Client: My target is tRNA 2-thiouridine synthesizing protein B from Neptunomonas. The site spans a helix, neighbouring strands and their loops, and the binder is a nanobody.

Target sequence: MTTLHTINKPPSNAALWHSCIAALLPGDTLLIIENGVYAATHTIIAQQLSTLEEIDISFLSADLQARGLILADNNKISAVDDQQFVELACQHSKTVSWF

Starting nanobody: EVQLVESGGGLVQPGGSLRLSCAASGRTILIYVLAWYRQAPGKGRELVAGINYYGRADYADSVKGRFTISRDNAKNTLYLQMNSLRPEDTAVYYCVAYRARDSSDLNLEEELFDYWGQGTLVTVSS

The predicted pose of the binder on its target:
Amino acid sequence: MTTLHTINKPPSNAALWHSCIAALLPGDTLLIIENGVYAATHTIIAQQLSTLEEIDISFLSADLQARGLILADNNKISAVDDQQFVELACQHSKTVSWF
Amino acid sequence: EVQLVESGGGLVQPGGSLRLSCAASGRTILIYVLAWYRQAPGKGRELVAGINYYGRADYADSVKGRFTISRDNAKNTLYLQMNSLRPEDTAVYYCVAYRARDSSDLNLEEELFDYWGQGTLVTVSS
Repeated sequence: MTTLHTINKPPSNAALWHSCIAALLPGDTLLIIENGVYAATHTIIAQQLSTLEEIDISFLSADLQARGLILADNNKISAVDDQQFVELACQHSKTVSWF
Repeated sequence: EVQLVESGGGLVQPGGSLRLSCAASGRTILIYVLAWYRQAPGKGRELVAGINYYGRADYADSVKGRFTISRDNAKNTLYLQMNSLRPEDTAVYYCVAYRARDSSDLNLEEELFDYWGQGTLVTVSS
């Protein structure tokens, strides 16, 4: 049983990000959406995310593109589109939204 | 941890067919690049075929037209249909996966694959 987590606020919302990261369990996916995608330019958070074991970290590509953001070359972090978002939600037992 | 488990290997006569399956567990491999590698006795590992999320596939020249890679994203499963088998296809076949930064990529270099199954033996012999 695994969970898809979404987070839509930037890392400046430190309490939300702390709570979200603390809730991640092995096999979970963290999907970063909307203004959350500014994590891509936040060096400390990006490094923290890349060190998480057994957690898949993805950014919604439409939200990156809308903000002119490009992901660093990192084998722990991926971009996904809206169809992949729907399919990820289907492959996890539940979805939790952090907003 | 992603765990990849191959099945469908066995002994088959030349010209025969086999269908390999690879089931993933531990987490979804939906957005992963998936491939089959093989290793014949005394030889190095070599690519057989690979496939991305969108179903774009690439094959080693030695298997083109005879092998078909496919994936069932809903079942988190990779397949290899092997037709017109030859003795030189005898090998241990490995299911392999890595998470691509861009799911439209299809880079099949061996060092990219973080996850390897234990392998299933295919023997093609009369």

How do they meet?

Consultant: All structures and binding outcomes here come from prediction, with nothing measured experimentally. Numbering is sequential along each chain, not an antibody scheme. The binder's CDR1 and CDR2 meet the target helix around Q84, E87 and Q91. CDR1 also reaches target D56, while CDR3 lies along the strand carrying target S78 and A79.

Client: What does the first step, S103P in CDR3, do?

Consultant: Computed binding goes up, and this becomes the running best. Serine hydrogen-bonds to target Q84, whereas proline rests against it. Proline restricts the backbone, so it may hold the loop in a suitable shape, which could outweigh the lost bond.

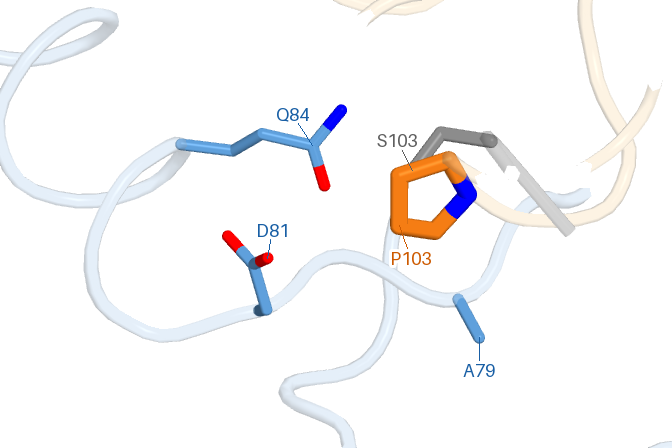
S103P beside target A79, D81 and Q84, with the old side chain gray, the new one orange and target residues blue. Each close-up shows one of several predicted models, with close polar atoms joined by dashes; the text counts only contacts that most of the models share.

Client: And R99P, in the same loop?

Consultant: It ranks far worse. Arginine forms a salt bridge with target D56, lies against target K76 and hydrogen-bonds to its backbone. Proline offers neither charge nor a hydrogen-bond donor, and the variant cannot be placed reliably.

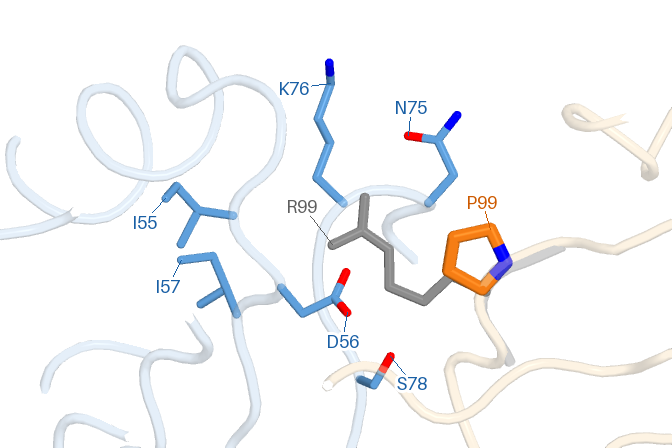
R99P laid onto the earlier pose, near target D56, K76 and S78.

Client: How does R101H in CDR3 fare?

Consultant: It comes out behind in the prediction. Histidine keeps the backbone pairing with target A79, touches target L71 and D73, and bonds to the backbone of target I77. Arginine's salt bridge with target D73 disappears, however, suggesting that the charge is worth more than these new contacts.

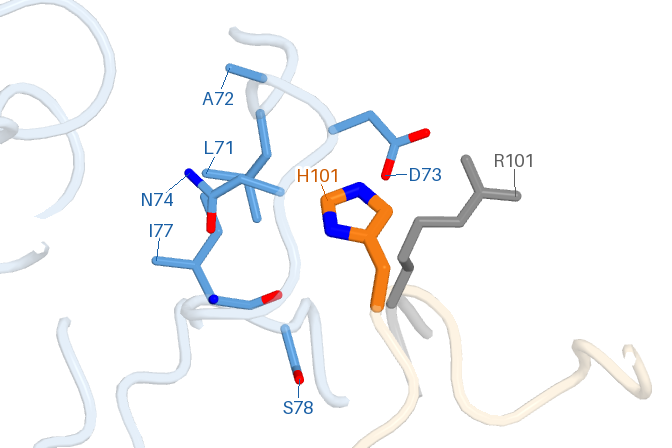
R101H with target L71, D73 and I77.

Client: What about R99N?

Consultant: Computed binding goes down sharply. Short, uncharged asparagine only grazes target D56 and K76, leaving no salt bridge. Binder A100 also loses its backbone hydrogen bond to target S78. Polarity alone seems insufficient here.

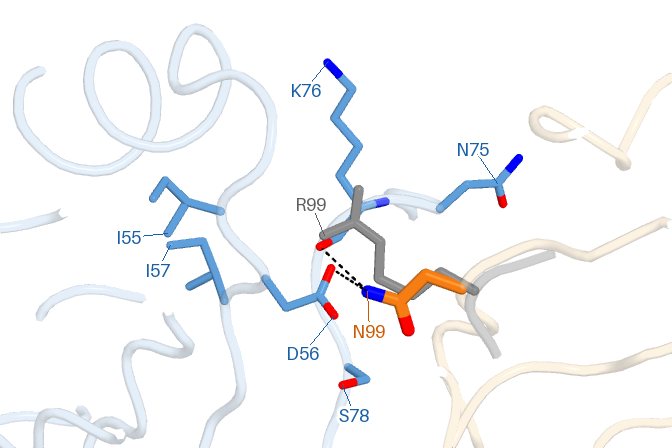
R99N among target D56, N75, K76 and S78.

Client: And R99E?

Consultant: That is predicted to be severely damaging, and no dependable arrangement of the complex emerges. Glutamate would put a negative charge where arginine pairs with the acidic target D56, so repulsion plausibly adds to the loss.

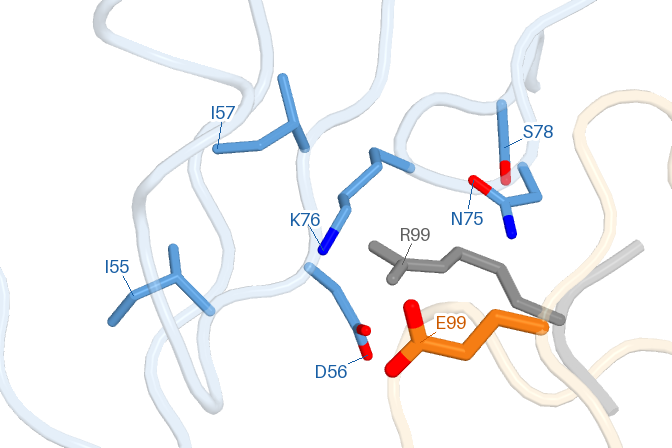
R99E superimposed on the earlier pose, beside target D56 and K76.

Client: What happens with R99L?

Consultant: It ranks much worse. Leucine sits against target K76 and S78 but cannot reproduce arginine's salt bridge or hydrogen bond. The binder shifts, and its L30 loses contacts with target Q84 and Q91. Hydrophobic contact appears a poor substitute.

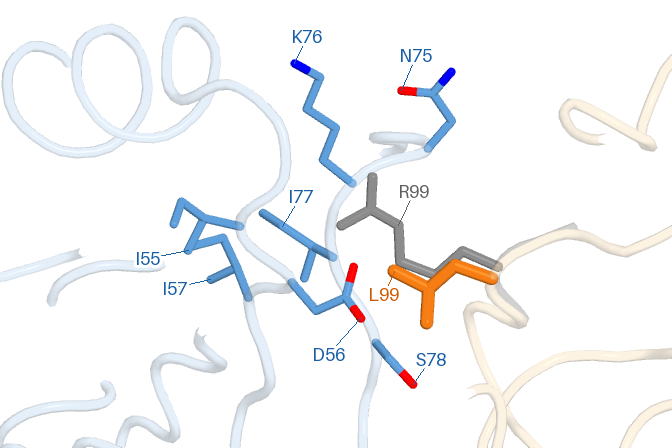
R99L with target D56, K76 and S78.

Client: In CDR1, what does Y32H do?

Consultant: This replacement is predicted to be strongly deleterious. Tyrosine lies against target D56 and hydrogen-bonds to it; with histidine, the binder's placement is uncertain. The shorter side chain may be unable to span that distance.

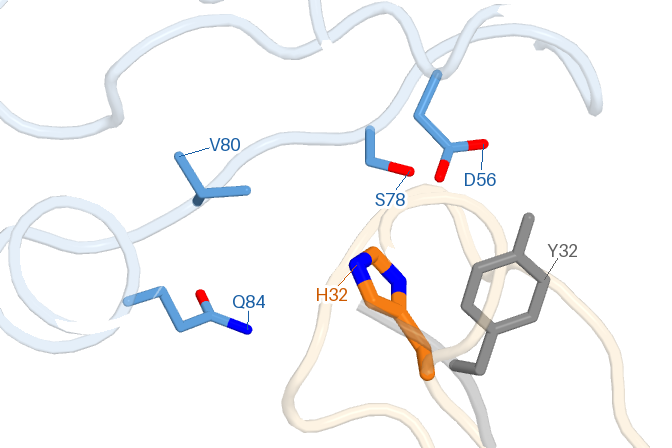
Y32H laid onto the earlier pose, with target D56, S78, V80 and Q84.

Client: And N52I in CDR2?

Consultant: It comes out far behind in the prediction. Neither residue touches the target consistently. Binder Y54 gains contact with target D81 and Q83, and binder P103 with D81, while binder L30 loses its backbone bond to target Q84. These changes do not readily explain so large a drop; asparagine may support the loop's shape.

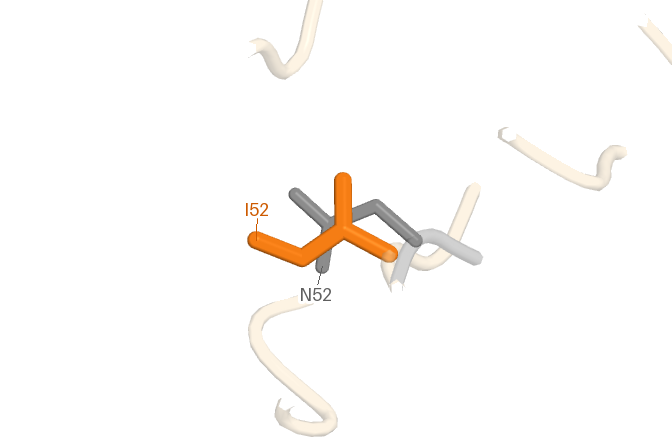
N52I, with no target residue near enough to draw.

Client: How does P103N compare?

Consultant: Computed binding goes down steeply, so proline stays. Asparagine keeps contact with target Q84 and adds hydrogen bonds to it and to target D81, though binder L30 loses its backbone bond to Q84. Serine and asparagine both hydrogen-bond here and both trail proline, which suggests that loop shape matters more.

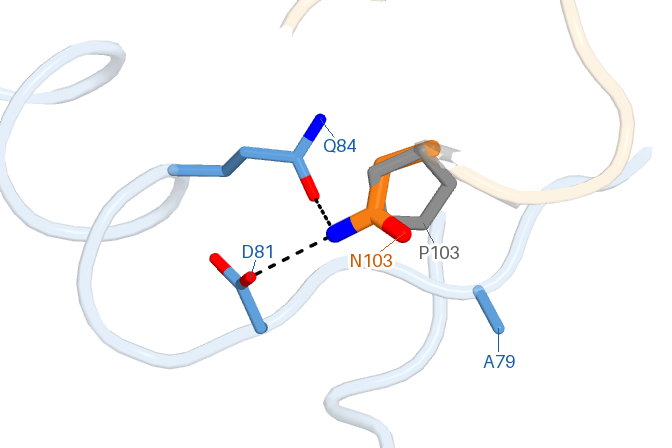
P103N beside target A79, D81 and Q84.

Client: What about Y53L in CDR2?

Consultant: It ranks far worse. Tyrosine lies against target Q84 and E87 and hydrogen-bonds to E87, whereas the leucine variant finds no convincing placement. Losing the flat ring, the hydroxyl or both could be responsible.

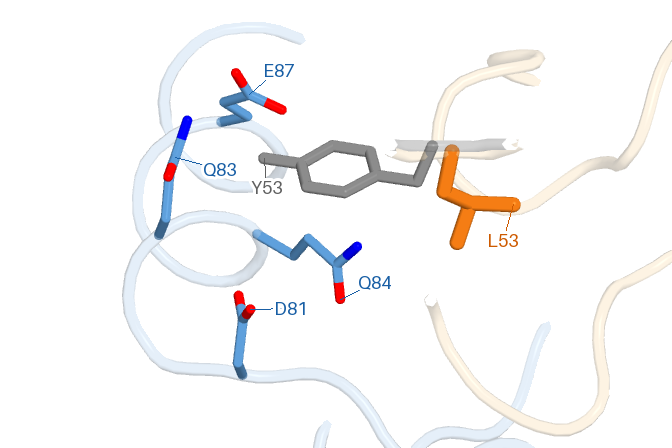
Y53L with target D81, Q83, Q84 and E87.

Client: And I31T in CDR1?

Consultant: It is predicted to be beneficial and joins S103P in the running best. Isoleucine presses against target D56, while threonine only brushes it. Binder R99 now gives up side-on contact with target K76, settles against D56 and bonds to the backbone of target I57; binder Y53 also reaches target Q83. A smaller, polar neighbour may suit the charged aspartate and leave arginine more room.

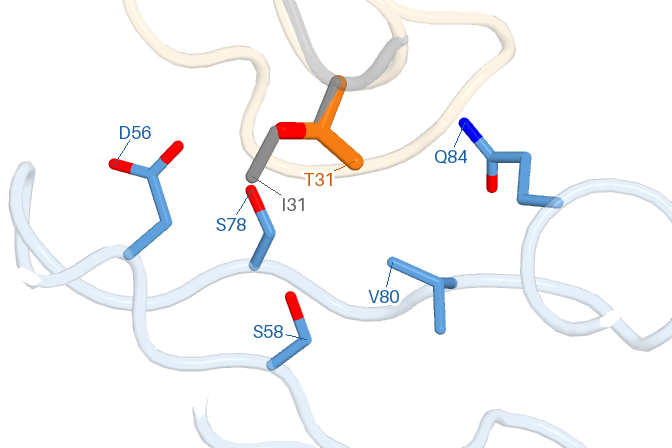
I31T among target D56, S78, V80 and Q84.

Client: What does Y53V do on that background?

Consultant: It is predicted to be very damaging. Valine scarcely reaches target Q84 and loses tyrosine's packing and hydrogen bonds with target Q83 and E87. Binder R99 gains a salt bridge with target D56, but binder L30 loses its backbone bond to Q84. As with leucine, an aliphatic side chain seems ill suited to this polar patch.

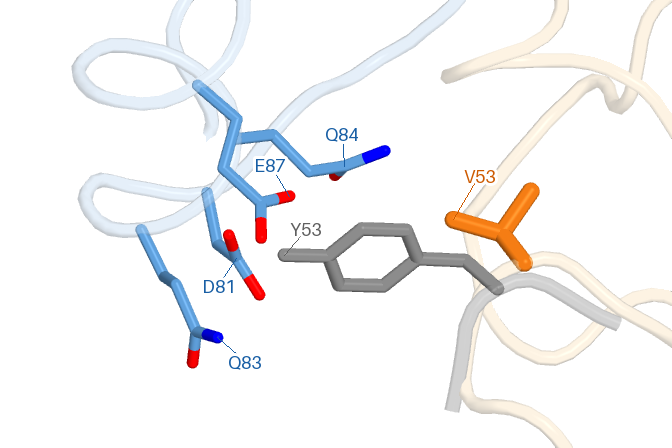
Y53V near target Q83, Q84 and E87.

Client: How about L30I in CDR1?

Consultant: It comes out ahead in the prediction and is carried forward. Isoleucine retains leucine's backbone bond to target Q84 and its contacts with target E87, L88 and Q91, and adds packing against Q84. The salt bridge from binder R99 to target D56 also returns. Branching nearer the backbone may fit this helix face more snugly.

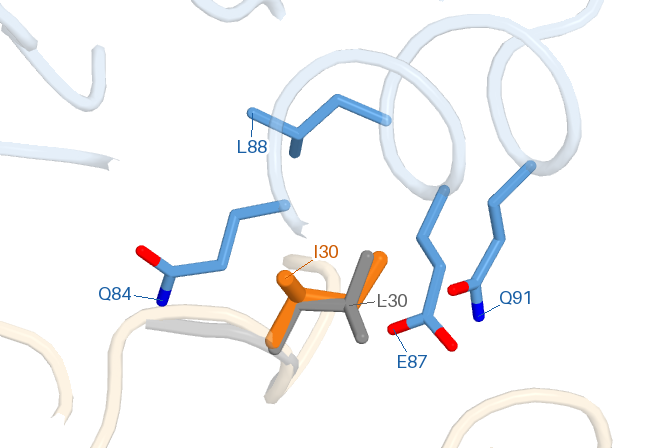
L30I with target Q84, E87, L88 and Q91.

Client: And nearby T28M?

Consultant: It is predicted to be neutral, so the running best keeps threonine. A hydrogen bond to target Q91 gives way to methionine lying against target Q91 and H92, apparently an even exchange.

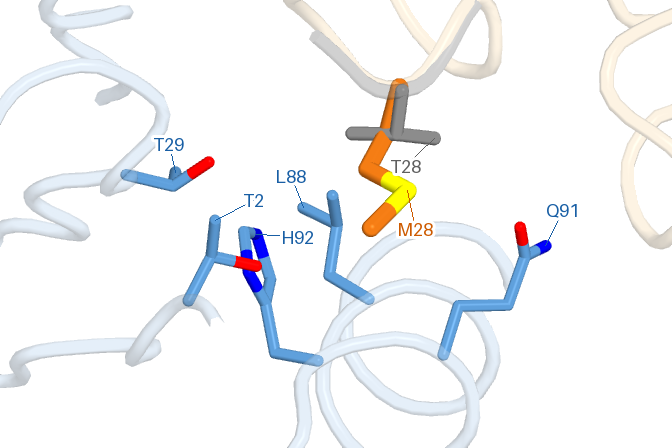
T28M beside target L88, Q91 and H92.

Client: What is the outcome for R99A?

Consultant: Computed binding goes down heavily. In the running best, arginine pairs with target D56, rests against target S78, and hydrogen-bonds to target S58 and the backbones of target I57 and K76. Alanine's methyl group cannot supply that network, and the complex has no trustworthy geometry.

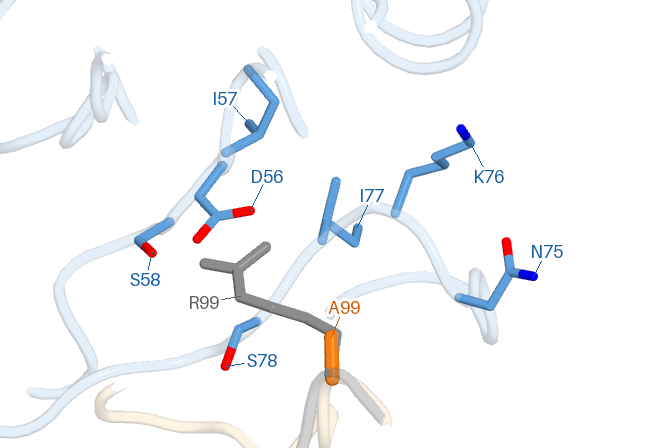
R99A overlaid on the earlier pose, with target D56, I57, S58, K76 and S78.

Client: And R99Y?

Consultant: It also ranks far worse, with the binder's position unresolved. Tyrosine is large but lacks the charge and multiple donors that arginine presents to target D56 and the nearby backbone. Bulk alone is probably not what this site needs.

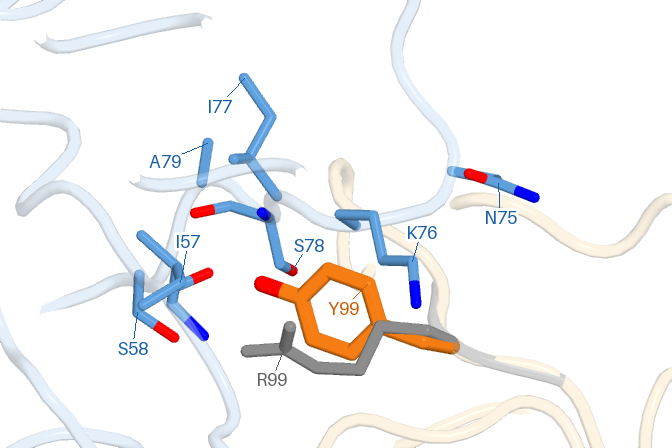
R99Y laid onto the earlier pose, near target I57, S58, K76 and S78.

Client: What does D102T in CDR3 change?

Consultant: Computed binding stays about level, and the replacement is not kept. Aspartate skims target S78 and A79, and threonine only A79, so the position looks peripheral. Elsewhere, binder R99 gains a bond to S78 and binder R101 contact with target D73, while binder T28 loses its bond to target Q91.

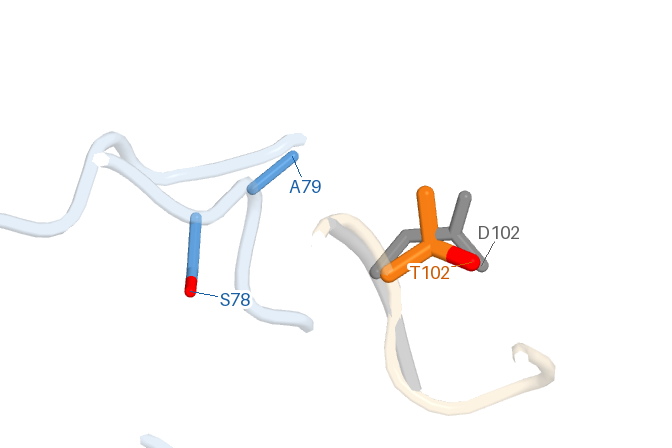
D102T beside target S78 and A79.

Client: And G26S in CDR1?

Consultant: This step is predicted to be tolerated but brings no gain, so glycine stays. Either residue makes only glancing contact with target G27, probably too little to matter. Binder R99 gains a hydrogen bond to target S78 without moving the ranking.

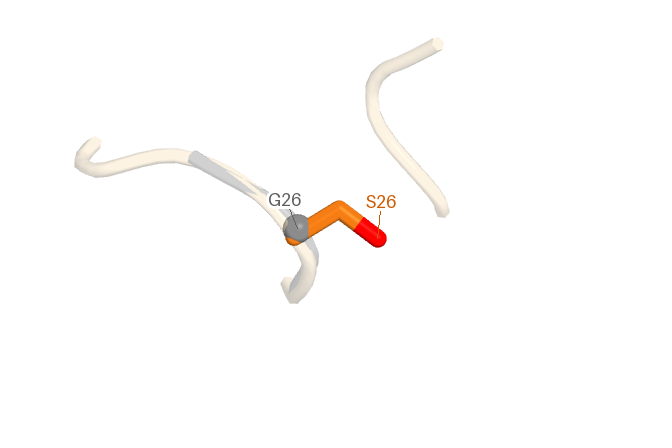
G26S, with no target residue close enough to show.

Client: Which design is best overall?

Consultant: L30I+I31T+S103P, which ranks far better than the start and has a confidently predicted interface.

Its sequence: EVQLVESGGGLVQPGGSLRLSCAASGRTIITYVLAWYRQAPGKGRELVAGINYYGRADYADSVKGRFTISRDNAKNTLYLQMNSLRPEDTAVYYCVAYRARDPSDLNLEEELFDYWGQGTLVTVSS

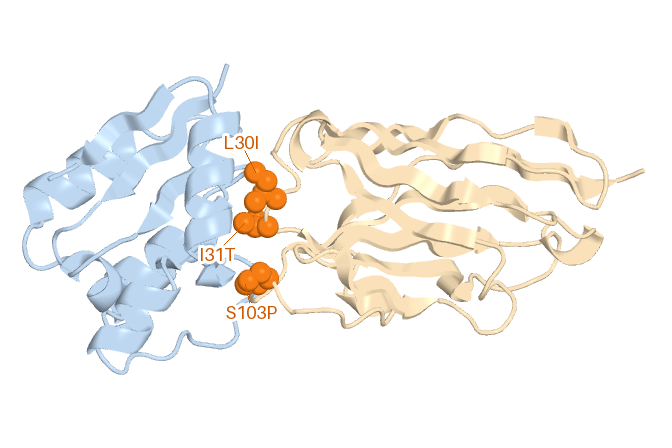
The whole final complex, with the target pale blue, the binder pale orange and the side chains changed by L30I+I31T+S103P as orange spheres.

Client: So what does this target want from a binder?

Consultant: Along the strands, the predictions favor arginine at binder position 99, combining reach, positive charge and hydrogen-bond donors for target D56 and the adjacent backbone. Binder Y32 and R27 also engage D56. Binder R101 pairs with target D73, and the backbone at binder positions 100 and 101 bonds to target S78 and A79.

On the helix, they favor tyrosine at binder position 53, isoleucine over leucine at 30, and proline at 103. At binder position 31, small, polar threonine is preferred to isoleucine. Binder positions 26, 28 and 102 tolerate the replacements tried.

The predictions argue against replacing binder R99, exchanging Y32 or R101 for histidine, or making Y53 aliphatic. They also disfavor isoleucine in place of binder N52, despite its lack of steady target contact, and giving up binder P103 for extra hydrogen bonds.